Mutations in a nanobody directed at a Fis family transcriptional regulator

The target is a Fis family transcriptional regulator from Burkholderiaceae.

Target sequence: MSKRRRHRGRPARETGALPSVIRFSRGAELQLQLVPHVELEKLRDGTATEESWHTLAFRINVGQMLAQQHFAHAGDVLDAMARGVVAVAEVGKRFRRVGRFGCTGDEFRAIGAALTLTDDMQEATTRRQQLHATQTVYALATQRGAAATGELLPTRHA

Starting nanobody, numbered sequentially along the chain: EVQLQESGGGLVQAGGSLRLSCAASGRTSSILGMGWFRQAPGKEREFVAEIRRFSGRTYYADSVKGRFTISRDNAKNTVYLQMNSLKPEDTAVYYCAARDISTLEYAYWGQGTQVTVSS

Computed backbone of the complex, before any changes:
């Protein structure tokens, strides 16, 4: 059964939300935020691919960039993101050594916390700030090559 | 460590309003979000509302939507729960709780403040 097209009357302003337009934009935004969390579950259940890892690594590095650029005053934010960056990098290094994707319980928790924190920071930044962070991460990944993509930015603990 | 101190509880007539406050002190940099739970006698503690630290996004239990509003004052490390159109069913001990930024679990809890709604 195909999903019905969005076909709504006037927005219901009194319910605290514009119905179809806001729900569609919000639904799409929530779906985009869910993709990395789904890929993280694949690390735990053994079905992750190299694309899964790249999705996680890119998202976590965007979060680290947002943290450094806009949330540096909150040192615990930087520490939580750094743990996620290190964890996702270790998953990638292990794959290159042994040919399989997986994570420890500590790595799963660190990556998960970093993803959730990235979601909150993204909601607290402008579209321009998000685009700039994304472009900067992409440029660094291109400049440094594939072997370095897991940890593109210095962590505060280093 | 984080300490949470609630205030603003009390006795109120049905249909009335109360505002709860929760001040955080100590290592407040470890907090990602703050909110409220409540526990009525003989019942399990239940979620009421939360506000996230950076986005200010709010979350509410269905039973309080449209009647309760959570807000924050980041300069004071304080969150507020404005409770309107109170019902006897809202009678409970209200607990402030905070999410740890590293684990995302509610790791910090206040001692609670009693809210009693009489008919």
């Amino acid at each position: 059964m195909s999903k019905r097209r969005r076909h709504r009357g006037r927005p219901a302003r009194e319910t605290g939300a514009l119905p179809s337009v806001i729900r569609f934009s919000r639904g799409a935004e929530l779906q985009l935020q869910l993709v990395p969390h789904v890929e993280l579950e694949k690390l735990r259940d053994g079905t992750a691919t190299e694309e899964s890892w790249h999705t996680l690594a890119f998202r976590i590095n965007v979060g680290q960039m947002l943290a450094q650029q806009h949330f540096a005053h909150a040192g615990d934010v930087l520490d939580a993101m750094a743990r996620g960056v290190v964890a996702v990098a270790e998953v990638g290094k292990r794959f290159r050594r042994v040919g399989r994707f997986g994570c420890t319980g500590d790595e799963f928790r660190a990556i998960g916390a970093a993803l959730t924190l990235t979601d909150d920071m993204q909601e607290a930044t402008t579209r321009r700030q998000q685009l700039h962070a994304t472009q900067t991460v992409y440029a660094l990944a291109t400049q440094r090559g594939a072997a370095a993509t897991g940890e593109l930015l210095p962590t505060r603990h280093a | 460590e984080v300490q949470l101190q609630e205030s603003g509880g009390g006795l109120v007539q049905a249909g009335g309003s109360l505002r709860l406050s929760c001040a955080a002190s100590g290592r407040t940099s470890s907090i990602l979000g703050m909110g409220w739970f409540r526990q009525a006698p003989g019942k399990e503690r239940e979620f009421v509302a939360e506000i996230r630290r950076f986005s200010g996004r709010t979350y509410y239990a269905d039973s309080v939507k449209g009647r309760f509003t959570i807000s924050r004052d980041n300069a004071k490390n304080t969150v507020y729960l404005q409770m309107n159109s109170l019902k006897p069913e809202d009678t409970a001990v209200y607990y402030c709780a905070a999410r740890d930024i590293s684990t995302l679990e509610y790791a910090y809890w206040g001692q609670g403040t009693q809210v009693t709604v009489s008919s």

All structures and binding outcomes here are computed, not measured.

The first round introduces Ser29→Gly/Phe54→Asp into the binder. Ser29, in CDR1, hydrogen-bonds to target Asp76, while Phe54, in CDR2, lies against target Phe71, Val77, Leu117 and Asp120. With these mutations in place, predicted binding falls sharply, and the starting sequence remains the working design. The binder docks differently, and neither new residue keeps a stable contact. A carboxylate probably suits neither the hydrophobic patch nor its acidic neighbor.

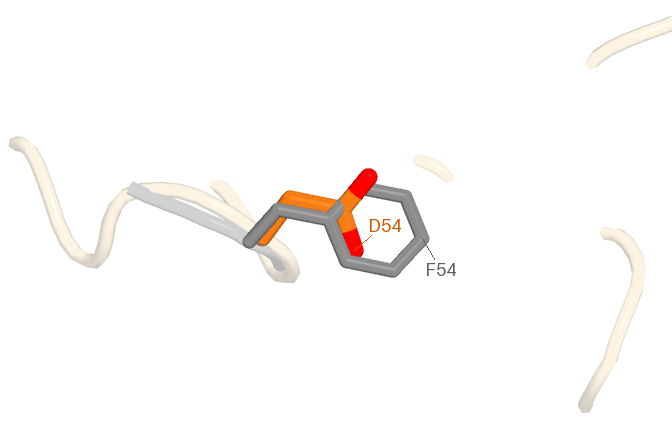
Phe54→Asp, with the old binder overlaid on the new pose, the old side chain gray and the new orange; target residues, otherwise blue, are too distant to appear. The close-ups each come from a single predicted structure, whose polar contacts are dashed; the text counts only contacts that most of the models share.

Leu32→Ile/Arg52→Gly changes a CDR1 and a CDR2 residue that both rest against target Asp120. Predicted affinity worsens greatly. No reliable binding arrangement emerges; branching near the backbone at 32 or losing the arginine at 52 may disturb the loops.

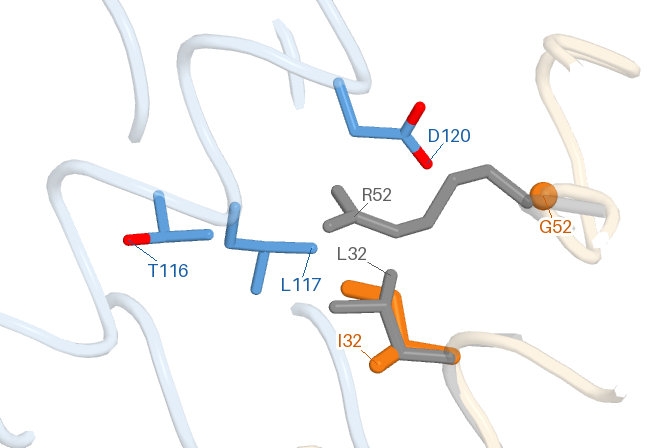
Leu32→Ile/Arg52→Gly, overlaid on the earlier pose beside target Thr116, Leu117 and Asp120.

Arg27→Tyr/Arg52→Pro replaces the CDR1 arginine that forms a salt bridge with target Asp76, along with the arginine beside Asp120. Carrying both, the binder is predicted to bind far more weakly than the working design. Its placement is uncertain. Tyrosine cannot preserve the charge pairing, and proline may distort CDR2.

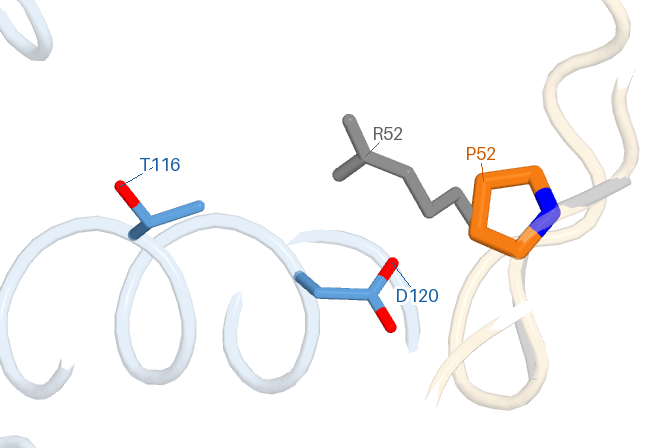
Arg52→Pro, overlaid on the earlier pose beside target Thr116 and Asp120.

The next round tests Ser55→Phe/Ile101→Val. Ser55, in CDR2, hydrogen-bonds to target Asp120 and touches Glu123; Ile101, in CDR3, contacts target Val77 and Leu117. With this pair, computed binding drops steeply. No dependable pose results, possibly because phenylalanine puts a bulky ring where a hydroxyl fits, while valine offers less hydrophobic surface.

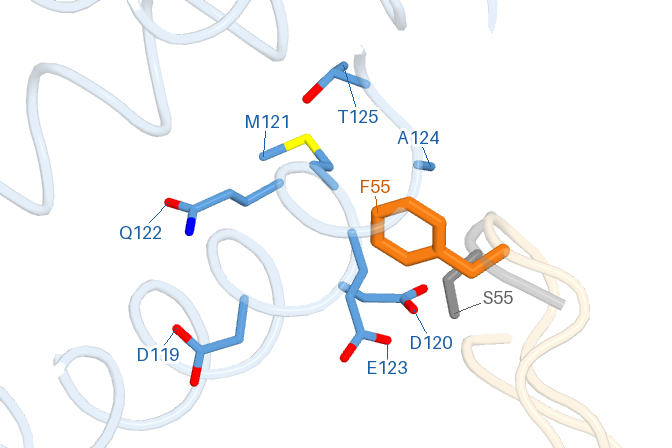
Ser55→Phe, overlaid on the earlier pose near target Asp120, Glu123 and Ala124.

In Ser30→Thr/Arg57→Asn, the original CDR1 serine has a backbone hydrogen bond with target Asp76, and the CDR2 arginine a salt bridge with Glu123. Predicted affinity worsens. Thr30 keeps the hydrogen bond, but the pose shifts and Asn57 only grazes Glu123, suggesting that the lost charge pairing matters.

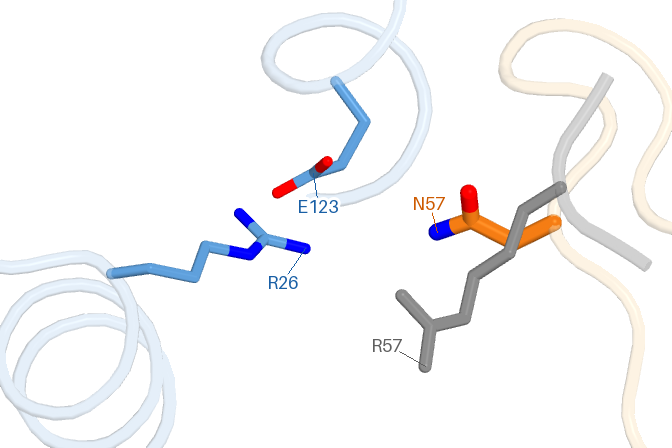
Arg57→Asn with target Arg26 and Glu123.

Ile101→Leu/Leu104→Ser changes CDR3 residues touching target Val77 and Leu117, and Ala113 and Thr116, respectively. Carrying these mutations, the binder improves in predicted binding and becomes the working design. Both new residues keep those partners. Binder Ser55 gains contact with target Ala124, while binder Ser102 loses its hydrogen bond to target Arg83. A smaller residue at 104 may let the binder settle better, although neither mutation is tested alone.

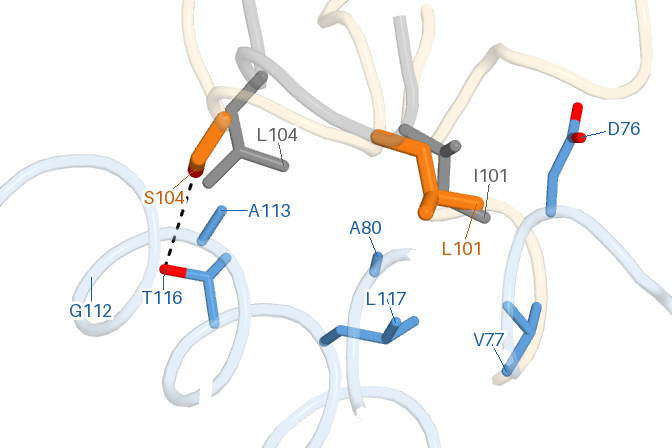
Ile101→Leu/Leu104→Ser with target Val77, Ala113, Thr116 and Leu117.

Thr103→Val/Ser104→His follows in CDR3, where Thr103 brushes target Ala113 and Ser104 contacts Ala113 and Thr116. With both in place, modeled binding falls sharply. Val103 remains marginal, and His104 meets target Phe108 and Gly112 instead. Its ring may be too large for the serine's place against the target helix.

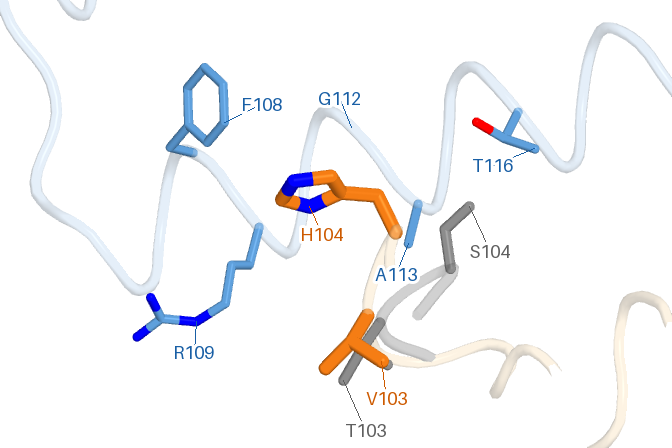
Thr103→Val/Ser104→His with target Phe108, Arg109, Gly112, Ala113 and Thr116.

Phe54→Gly/Ser55→Arg replaces the ring on the target's hydrophobic patch and the serine bonded to target Asp120. Predicted affinity is greatly reduced. The binder cannot be placed reliably, plausibly because aromatic packing and a hydroxyl bond disappear together.

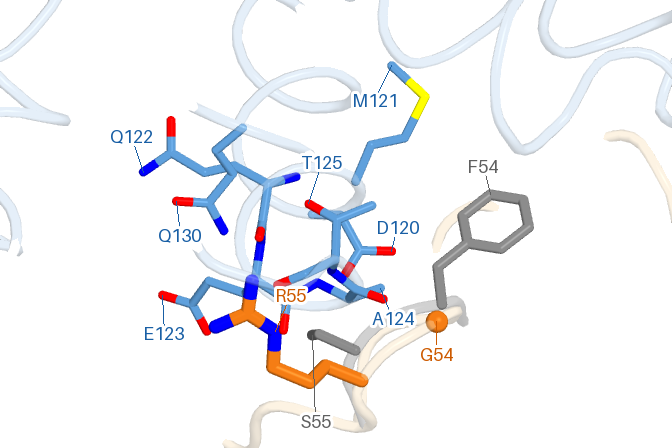
Phe54→Gly/Ser55→Arg, overlaid on the earlier pose near target Asp120, Glu123 and Ala124.

Leu32→Gln/Leu101→Ile changes the leucine against target Asp120 and returns isoleucine to the position touching Val77 and Leu117. Carrying this pair, the binder is predicted to bind better and becomes the working design. Gln32 hydrogen-bonds to Asp120 and contacts Leu117, Ile101 additionally reaches target Asp76, and binder Arg52 loses its packing against Asp120. An amide probably suits the carboxylate better than leucine does, though either mutation may contribute.

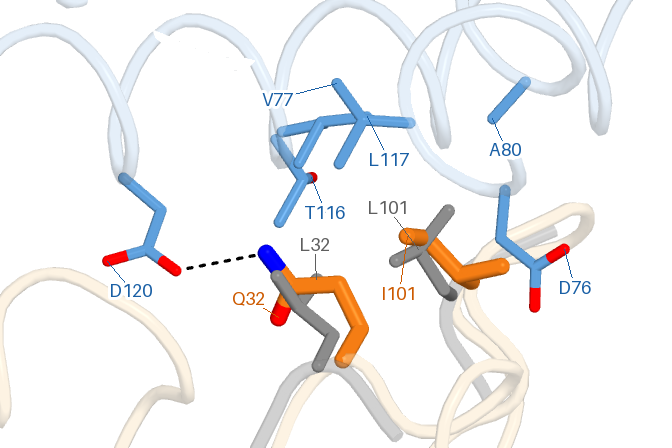
Leu32→Gln/Leu101→Ile with target Asp76, Val77, Leu117 and Asp120.

Ser29→Phe/Phe54→Leu revisits the serine bonded to target Asp76 and the ring on the hydrophobic patch. With these substitutions, predicted binding drops markedly. Phe29 scarcely reaches Asp76, and Leu54 no longer contacts target Leu117. The Asp76 salt bridge passes from binder Arg27 to Arg53, and Arg52 again meets target Asp120. These changes apparently cannot offset the lost hydrogen bond and reduced packing.

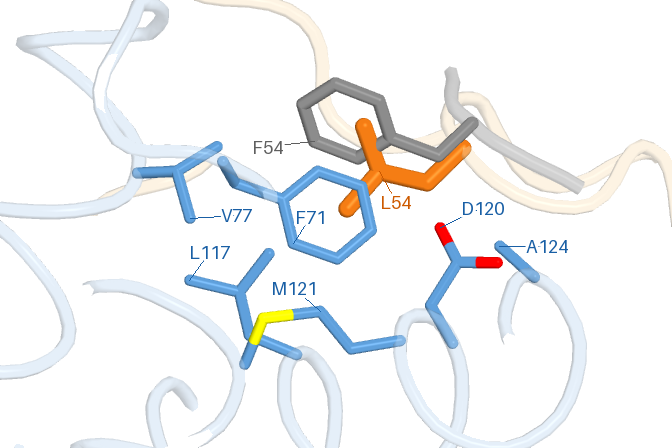
Phe54→Leu with target Phe71, Val77, Leu117 and Asp120.

Ser55→Asp/Arg57→Val replaces the partners of target Asp120 and Glu123. Computed affinity worsens greatly. No reliable pose is found, probably because adding negative charge and removing positive charge both leave the binder less suited to this acidic surface.

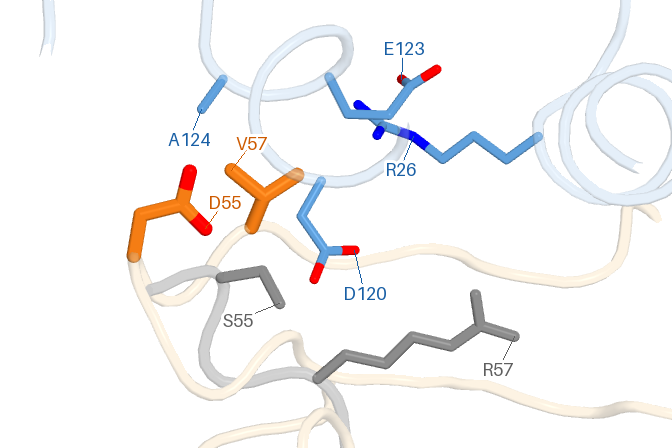
Ser55→Asp/Arg57→Val with target Arg26, Asp120, Glu123 and Ala124.

Arg53→Lys/Ser104→Ile changes a CDR2 arginine that skims target Ala74 and Asp120, and the serine against Ala113. Carrying both, the binder is predicted to bind less well than the working design. In a shifted pose, Lys53 gains a backbone hydrogen bond to Asp120, which binder Arg52 also contacts. Ile104 spreads over target Phe108, Gly112 and Ala113, and its bulk may displace the binder.

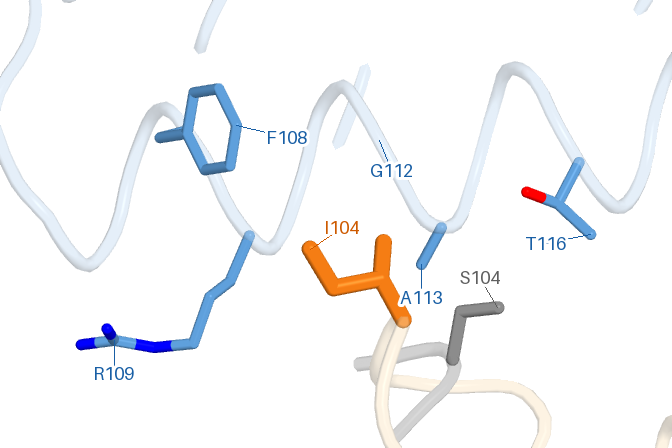
Ser104→Ile with target Phe108, Gly112 and Ala113.

Arg53→His/Ser55→Met alters the same peripheral arginine and the serine bonded to target Asp120. With this pair in place, expected binding falls steeply. The docking is unresolved; methionine's length and lack of a hydroxyl offer one explanation.

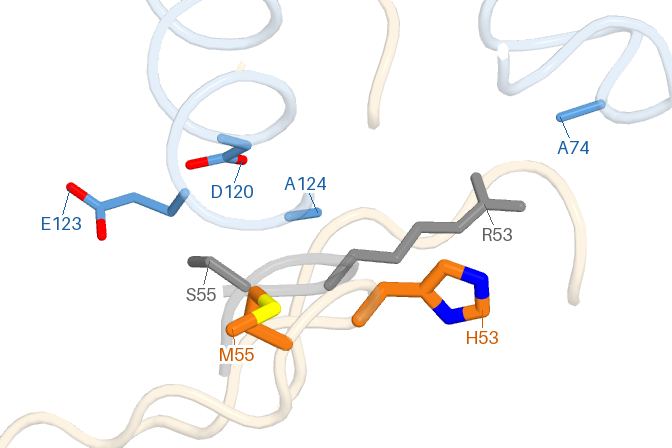
Arg53→His/Ser55→Met with target Ala74, Asp120, Glu123 and Ala124.

Arg27→Phe/Ser55→Tyr substitutes aromatic residues for the partners of target Asp76 and Asp120. Predicted affinity is much lower. No convincing pose emerges. Phenylalanine cannot form a salt bridge, and tyrosine's hydroxyl probably extends too far to replace serine's.

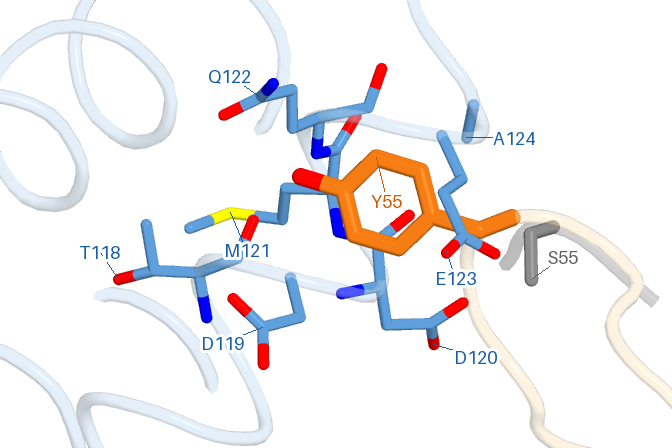
Ser55→Tyr, overlaid on the earlier pose near target Asp120, Glu123 and Ala124.

Gln32→Tyr/Arg52→Gln replaces the glutamine bonded to target Asp120 and an arginine lightly touching Thr116 and Asp120. Carrying these, the binder is severely impaired in predicted binding. The pose shifts, Gln52 meets Asp120, and binder Arg57 gains packing against target Glu123. Tyr32 contacts target Thr116, Leu117 and Asp120 without the hydrogen bond, which extra packing seemingly cannot replace.

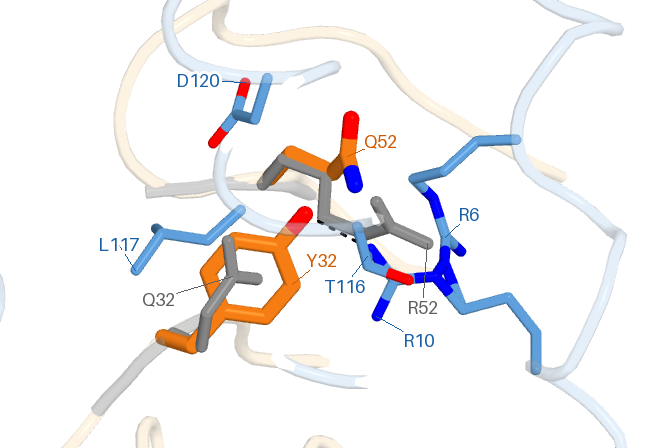
Gln32→Tyr/Arg52→Gln, with the old binder overlaid on the new pose near target Thr116, Leu117 and Asp120.

The best design carries Leu32→Gln/Leu104→Ser and is predicted to bind far better than the starting nanobody. Its sequence is: EVQLQESGGGLVQAGGSLRLSCAASGRTSSIQGMGWFRQAPGKEREFVAEIRRFSGRTYYADSVKGRFTISRDNAKNTVYLQMNSLKPEDTAVYYCAARDISTSEYAYWGQGTQVTVSS

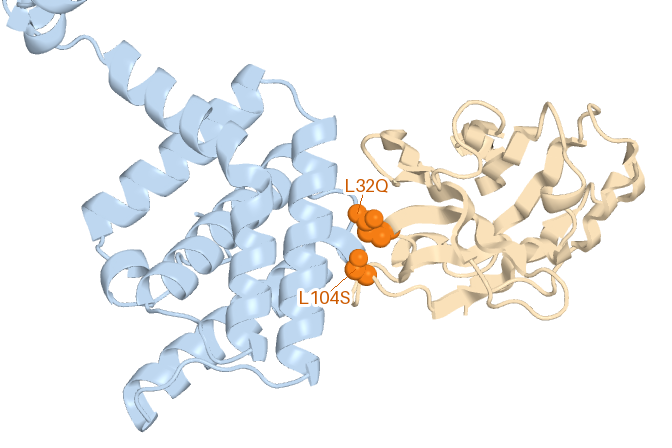
The final complex, with the target pale blue, the binder pale orange and side chains differing from the start as orange spheres.

The predictions favor a hydrophobic center flanked by partners for the target's acidic residues. Binder Phe54 and Ile101 cover target Val77 and Leu117, with the ring also reaching Phe71. Binder Arg27, Ser29 and Ser30 engage target Asp76, binder Gln32 and Ser55 hydrogen-bond to target Asp120, and binder Arg57 pairs with target Glu123. A small serine is favored at 104, beside target Ala113.

The predictions disfavor variants that lose the ring at 54, place bulk or charge at 55, enlarge 104, or replace the arginines at 27, 52 or 57. Because every round pairs two mutations, these preferences for individual positions remain inferences.